# A minibinder against a VCBS repeat-containing protein

A tryptophan in a loop is the landmark of this site on a VCBS repeat-containing protein from a Verrucomicrobiota bacterium. Around it lie glycine-rich loops, strands bearing small side chains, and an acidic chain end.

Target sequence: MKVLPAFFLQALACLTVHAGEEPPAWSVKVFNERLGTRYELVKKTQPSFCIGDFNGDGTSDVALLIKEKATTKVGIAIIEGGERNIKIVGAGKSFGNGGDDFSWMDVWSIRHAGKVDRLYVAKSEAASAVIYWDGSRYKWQQEGD

Starting binder, 78 residues: NPNMKYVKKLAKEKFIQKLMKDPDRKLTPKERKRVKKIAIRLSKAIRKIKNYPKWDKKVIEILVIGRRILKVLIYLLQ

All structures, and every gain, loss or tie described here, came from computation rather than measurement.

The binder met the target with helix 3, helix 4 and the loop between them. Its loop residue W55 lay against that tryptophan, the target's W104, and also touched target N97, A127, S128, A129, W140 and Q142. Below, residues numbered above 78 belong to the target, and the rest to the binder unless stated otherwise.

Each mutant was built on the incumbent, the best design so far, and its swaps were kept only if it outranked that design.

## K54→G

Predicted affinity following K54→G turned out essentially unchanged. The loop lysine had rested on target G99, whereas glycine made a backbone hydrogen bond to N97. Another backbone bond to N97 passed from Y52 to K50, suggesting that the loop could adjust.

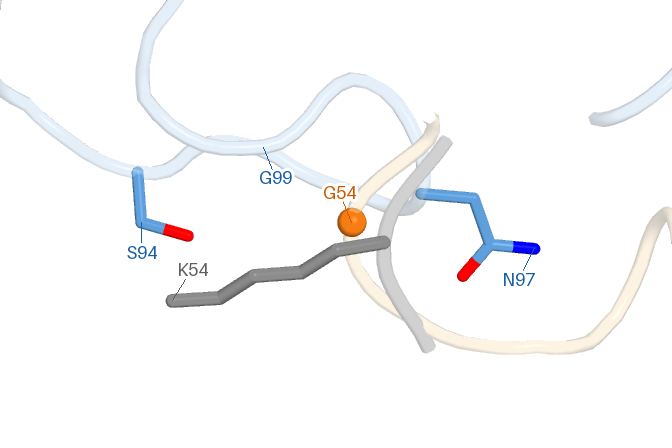
K54→G near target S94, N97 and G99, with the old side chain gray, the new one orange and target residues blue. Dashes in these pictures mark polar contacts in a single prediction; the description keeps to bonds found in a majority of the models.

## R47→H + K50→T + Y52→S + W55→Y

Predicted affinity after these swaps stood far below the incumbent's, and no reliable pose emerged. R47 had only grazed target D145, while K50 and Y52 had hydrogen-bonded to G144 and N97. Shrinking the broadly packed W55 ring was a plausible cause, though not an isolated one.

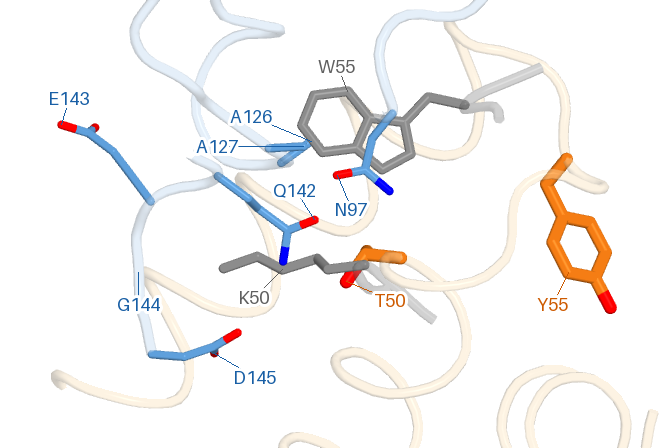
W55→Y and K50→T, laid onto the earlier pose, near target N97, A127, Q142 and G144.

## K50→P + I60→Y + L63→V + R67→Q

This combination seemed to diminish predicted affinity sharply, leaving the pose uncertain. Proline may have distorted helix 3, or tyrosine crowded the space I60 had filled against target W104 and K123. The other swaps shortened helix 4 side chains near A126.

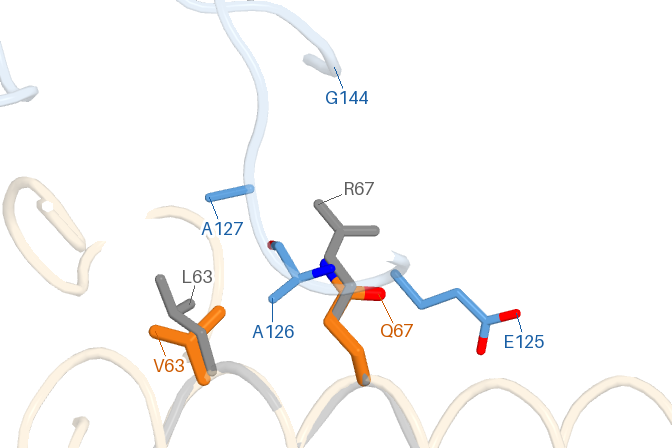
R67→Q and L63→V, laid onto the earlier pose, near target E125, A126 and A127.

## I60→M

Our model estimated that I60→M boosted binding greatly, and this mutant became the incumbent. Methionine kept isoleucine's contacts with target W104 and K123 and also reached A127, probably because it is longer and more flexible.

W55 now touched G98, K57 touched S103, and K50's backbone bonded to N97. Farther along helix 4, V64 left K123, and R67 and K71 left E125. Closer packing around W104 apparently outweighed those losses, even K71's salt bridge.

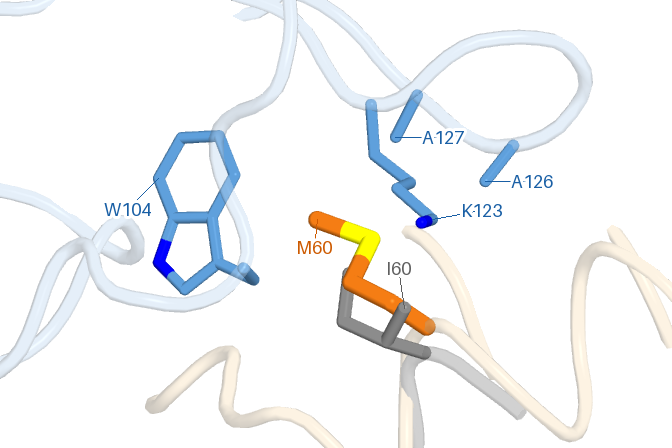
I60→M among target W104, K123, A126 and A127.

## K57→D + V59→I + R67→K

Predicted affinity following these swaps turned out higher, so all were carried forward. At the start of helix 4, K57 had merely leaned on target S103. Aspartate, a short hydrogen-bond acceptor, added bonds to S103 and the W104 backbone, making it the likeliest contributor, though it was not tested alone.

Residue 59 made no lasting target contact, and K67 held A126 as arginine had. K50 lost a bond to the E143 backbone.

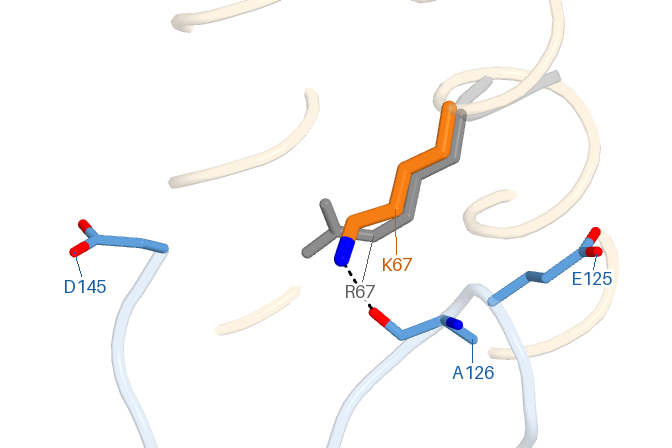
R67→K near target E125, A126 and D145.

## R34→E + Y52→A + D56→N + K58→E

Predicted affinity after these swaps stood above the incumbent's, and this mutant took its place. The contacts explained little. Residues 34 and 58, in helices 3 and 4, had no stable target partners, and loop residue 56 still only brushed W104. A52 kept tyrosine's backbone bond to N97, and K54 settled against G99.

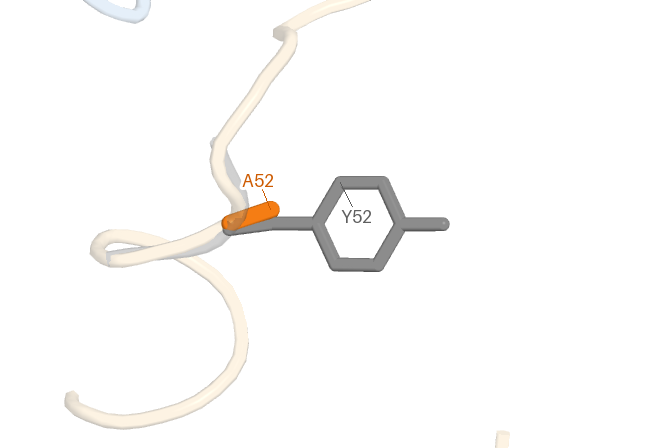
Y52→A, with no target residue close enough to be drawn.

## K54→H

K54→H seemed to leave predicted affinity intact. Histidine still lay on target G99 and added a hydrogen bond to S94, but that bond earned it no place in the incumbent.

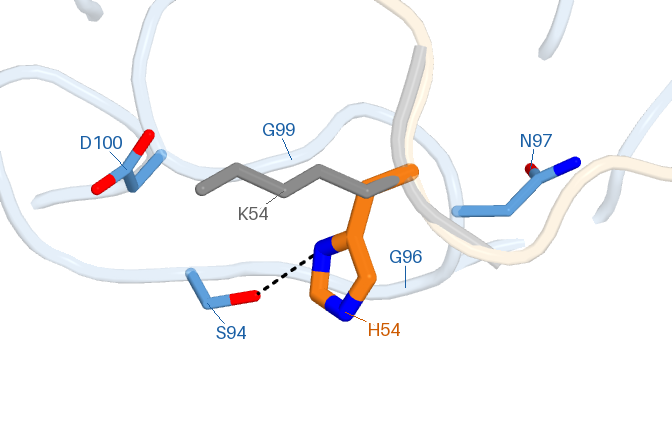
K54→H near target S94, N97, G99 and D100.

## A52→L + L63→F + K67→Y

Our model estimated that these swaps diminished binding severely, and it found no dependable pose. A52 had bonded to target N97, L63 had packed against A126, and K67 had held both A126 and D145. Tyrosine could not replace the salt bridge to D145, and the new rings may have crowded A126.

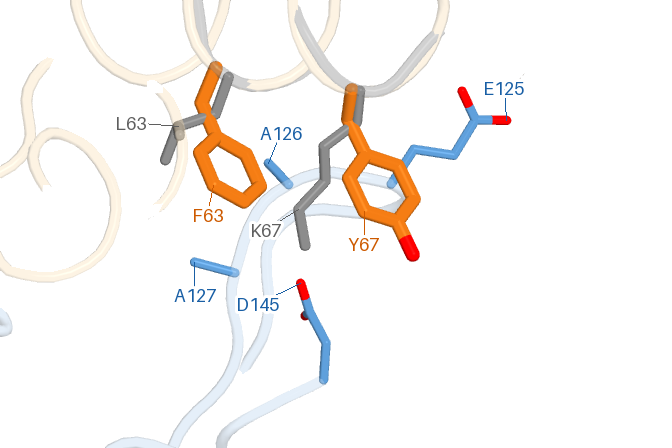
K67→Y and L63→F, laid onto the earlier pose, near target E125, A126, A127 and D145.

## N51→K + K54→L + L63→F + R68→Q

Predicted affinity following these swaps turned out much lower. K51 lost asparagine's hydrogen bond to target Q142, Q68 lost arginine's salt bridge to E125, and L54 only skimmed the loop around G99. F63 reached A127 as well as A126, but K67 no longer packed there. The lost polar contacts may have mattered more than the added packing.

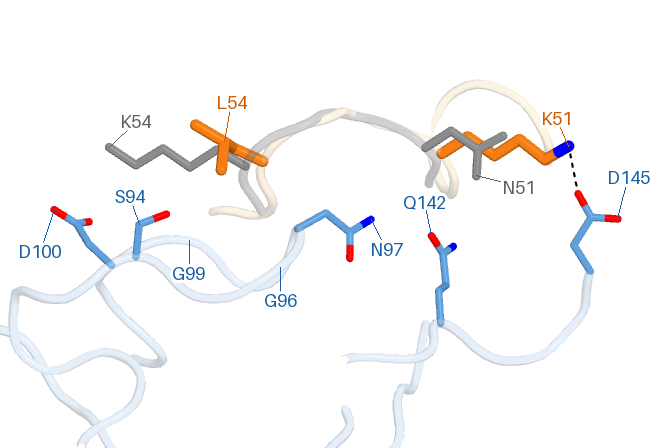
K54→L and N51→K near target N97, G99 and Q142.

## K50→H

Predicted affinity after K50→H stood about level with the incumbent's, so lysine stayed. Histidine gave up the backbone bond to target N97 and the salt bridge to D145, which K67 also lost. It kept A127 and gained packing on Q142 and G144 and another hydrogen bond to Q142, apparently an even trade.

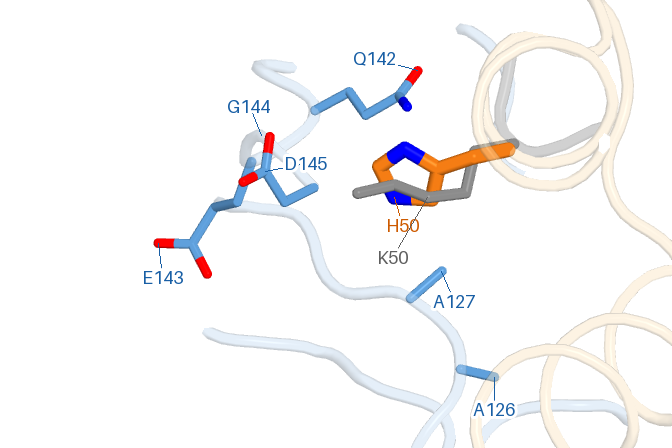
K50→H near target A127, Q142, G144 and D145.

## K54→E + N56→E + K67→G

These swaps seemed to diminish predicted affinity drastically, and no trustworthy pose remained. Glycine removed the side chain that had reached target A126 and D145, and may have loosened helix 4. The glutamates brought negative charge to the binder loop, near an already acidic target loop.

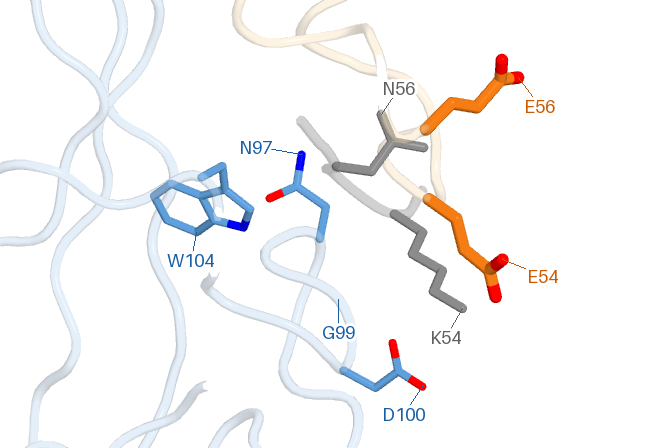
K54→E and N56→E, laid onto the earlier pose, near target G99, D100 and W104.

## P53→L + K54→E + N56→Y

Our model estimated that these loop swaps diminished binding markedly. E54 still lay on target G99, and residues 53 and 56 stayed at the fringe, but A52 lost its backbone bond to N97. New contacts from M60 to A126 and E61 to K123 did not compensate. Losing the rigid proline may have changed the loop's shape.

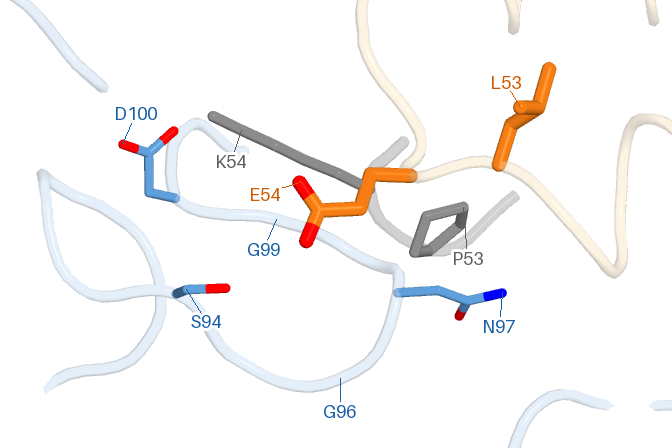
K54→E and P53→L near target G96, N97, G99 and D100.

## N51→L + K54→E + D57→P + M60→F

Predicted affinity following these swaps turned out far lower, and the binder shifted. P57 lost aspartate's bonds to target S103 and W104, while E54 sat near the like-charged D100. L51 left Q142 for N97, W104 and A127, and F60 traded A127 for A126. K50 lost its polar contacts as I46 and R47 moved in. No single swap could be blamed.

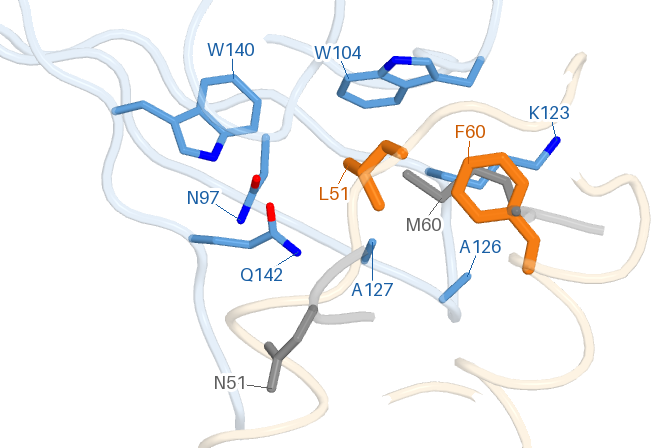
M60→F and N51→L near target N97, W104, K123, A127 and Q142.

## W55→N

Predicted affinity after W55→N stood far below the incumbent's. Tryptophan had bonded to the target N97 backbone and spanned the surface from W104 to W140, whereas asparagine scarcely reached N97. The binder shifted, bringing I59 and M60 to N97 and pulling K50 and N51 off Q142. This lone swap suggested that the large ring anchored the whole pose.

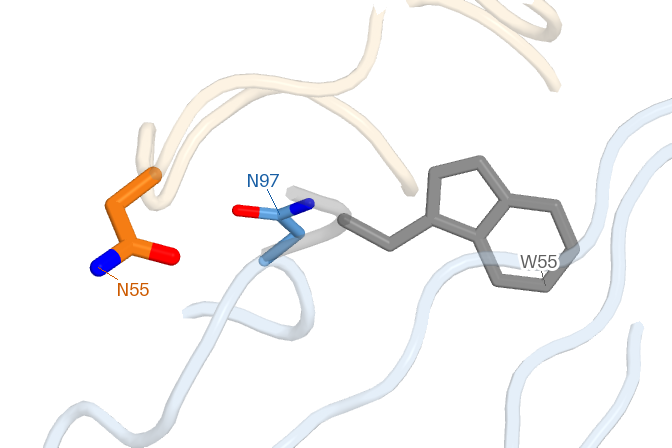
W55→N near target N97, with the old binder laid onto the new pose.

## K50→M + D57→T + L63→F + K67→H

This set seemed to diminish predicted affinity steeply and gave no convincing pose. It removed both lysines that had paired with target D145, replaced the aspartate bonded to S103 and W104, and added bulk beside A126. Any of these could have contributed.

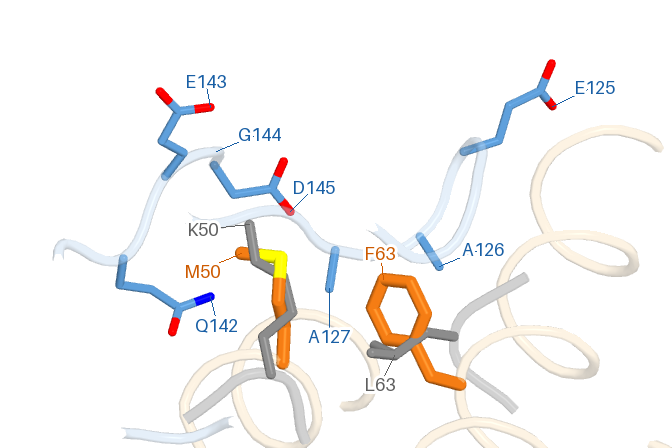
K50→M and L63→F near target A126, A127, Q142 and D145.

## A52→Y + N56→D + M60→I + K67→R

Our model estimated that these swaps, all returns to starting residues, diminished binding greatly. I60 no longer reached target A127, W55 left G98, and K50 and D57 lost bonds to N97 and S103. R67 kept its salt bridge to D145, and it and K71 regained E125. The pattern largely reversed that of I60→M, pointing to methionine without isolating it.

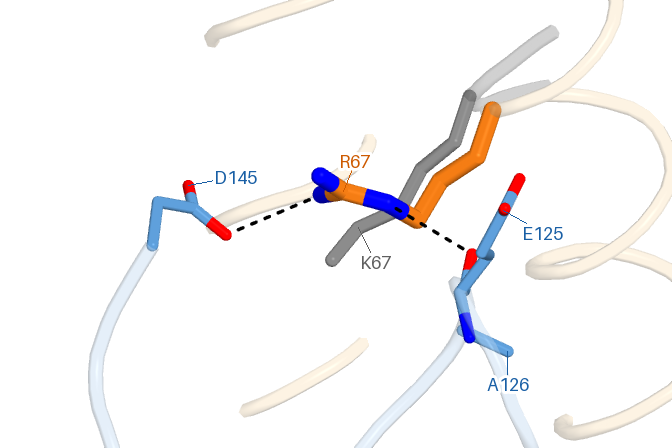
K67→R near target E125, A126 and D145.

## N56→I

Predicted affinity following N56→I turned out much lower. Asparagine had hardly touched target W104 and isoleucine had no regular partner, yet K50 lost N97 and D145, and W55 lost G98. The effect was probably indirect. Residue 56 immediately precedes helix 4, where asparagine or aspartate can cap a helix and isoleucine's side chain cannot.

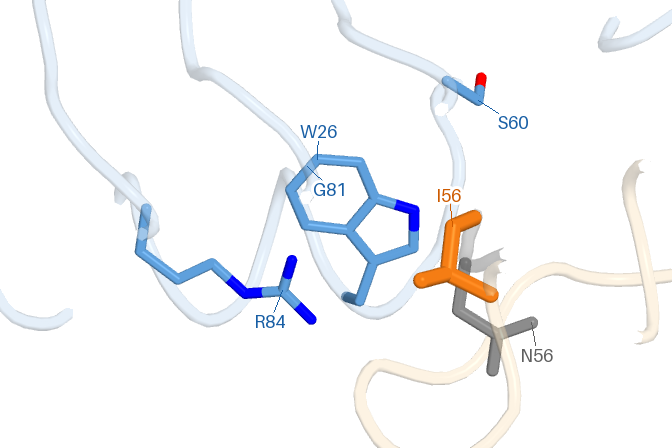
N56→I, with the old binder laid onto the new pose, near the target's W26, S60, G81 and R84.

## N51→E + P53→S + W55→S + K67→E

Predicted affinity after these swaps stood far beneath the incumbent's, with the pose unresolved. Losing the W55 ring might have sufficed. The mutant also replaced the loop proline, changed the partner of target Q142, and reversed the charge that had faced D145.

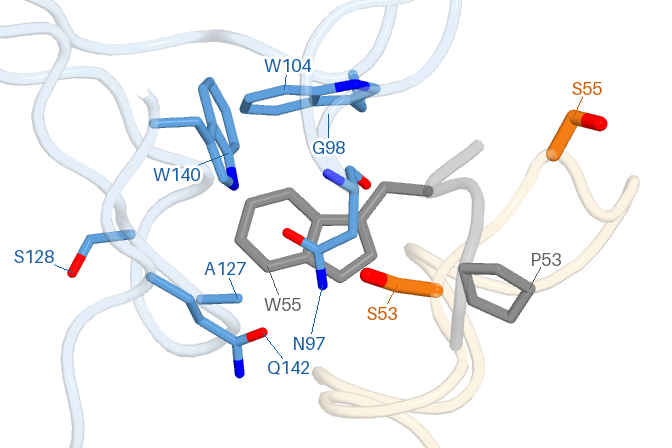
W55→S and P53→S, laid onto the earlier pose, near target N97, W104, A127 and W140.

## K54→I

K54→I seemed to leave predicted affinity about intact, and it was not kept. Isoleucine rested on target G99 as lysine had, although K50 lost its bond to N97 and W55 its contact with G98. Position 54 appeared not to need a positive charge.

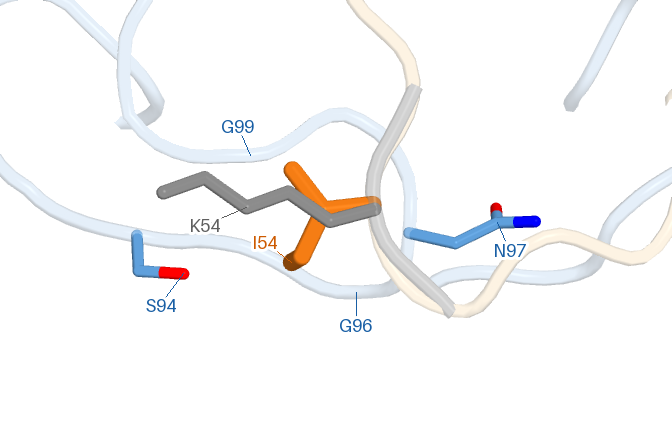
K54→I near target S94, N97 and G99, with the old binder laid onto the new pose.

## The best design

The best design carried I60→M, then K57→D + V59→I + R67→K, then R34→E + Y52→A + D56→N + K58→E. Its predicted binding was far better than the starting design's, and its interface was modelled with confidence.

Final sequence: NPNMKYVKKLAKEKFIQKLMKDPDRKLTPKERKEVKKIAIRLSKAIRKIKNAPKWNDEIMEILVIGKRILKVLIYLLQ

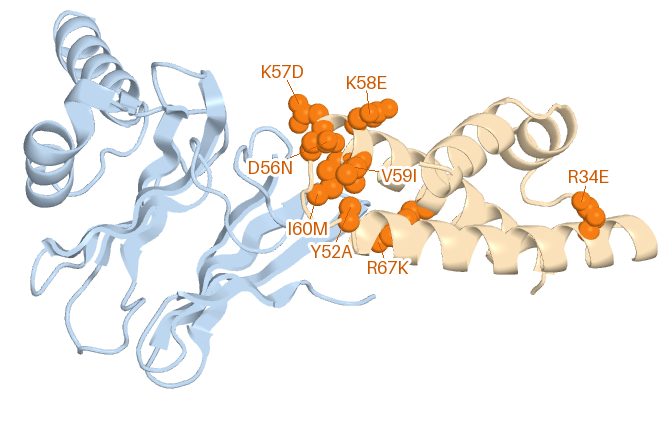
The final complex, with the target pale blue, the binder pale orange and side chains that differ from the start as orange spheres.

## What this target wants

The predictions favor tryptophan at binder position 55, spread across target W104, A127 to A129 and W140, with flexible methionine at 60 reaching W104, K123 and A127. They also favor asparagine over isoleucine at 56, probably to support a loop whose backbone bonds to N97. Single swaps backed each of these choices.

With less certainty, they favor a short acceptor at 57 for S103 and the W104 backbone, asparagine at 51 for Q142, leucine at 63 against A126, and positive side chains at 67 and 68 for D145 and E125. Position 50 accepted lysine or histidine, and 54 accepted lysine, glycine, histidine or isoleucine.

The predictions argue most clearly against shrinking W55 or putting isoleucine at 56. Glutamate at 54, aromatic rings at 60 or 63, and proline at 50 or 57 also look best avoided, although each appeared only alongside other swaps.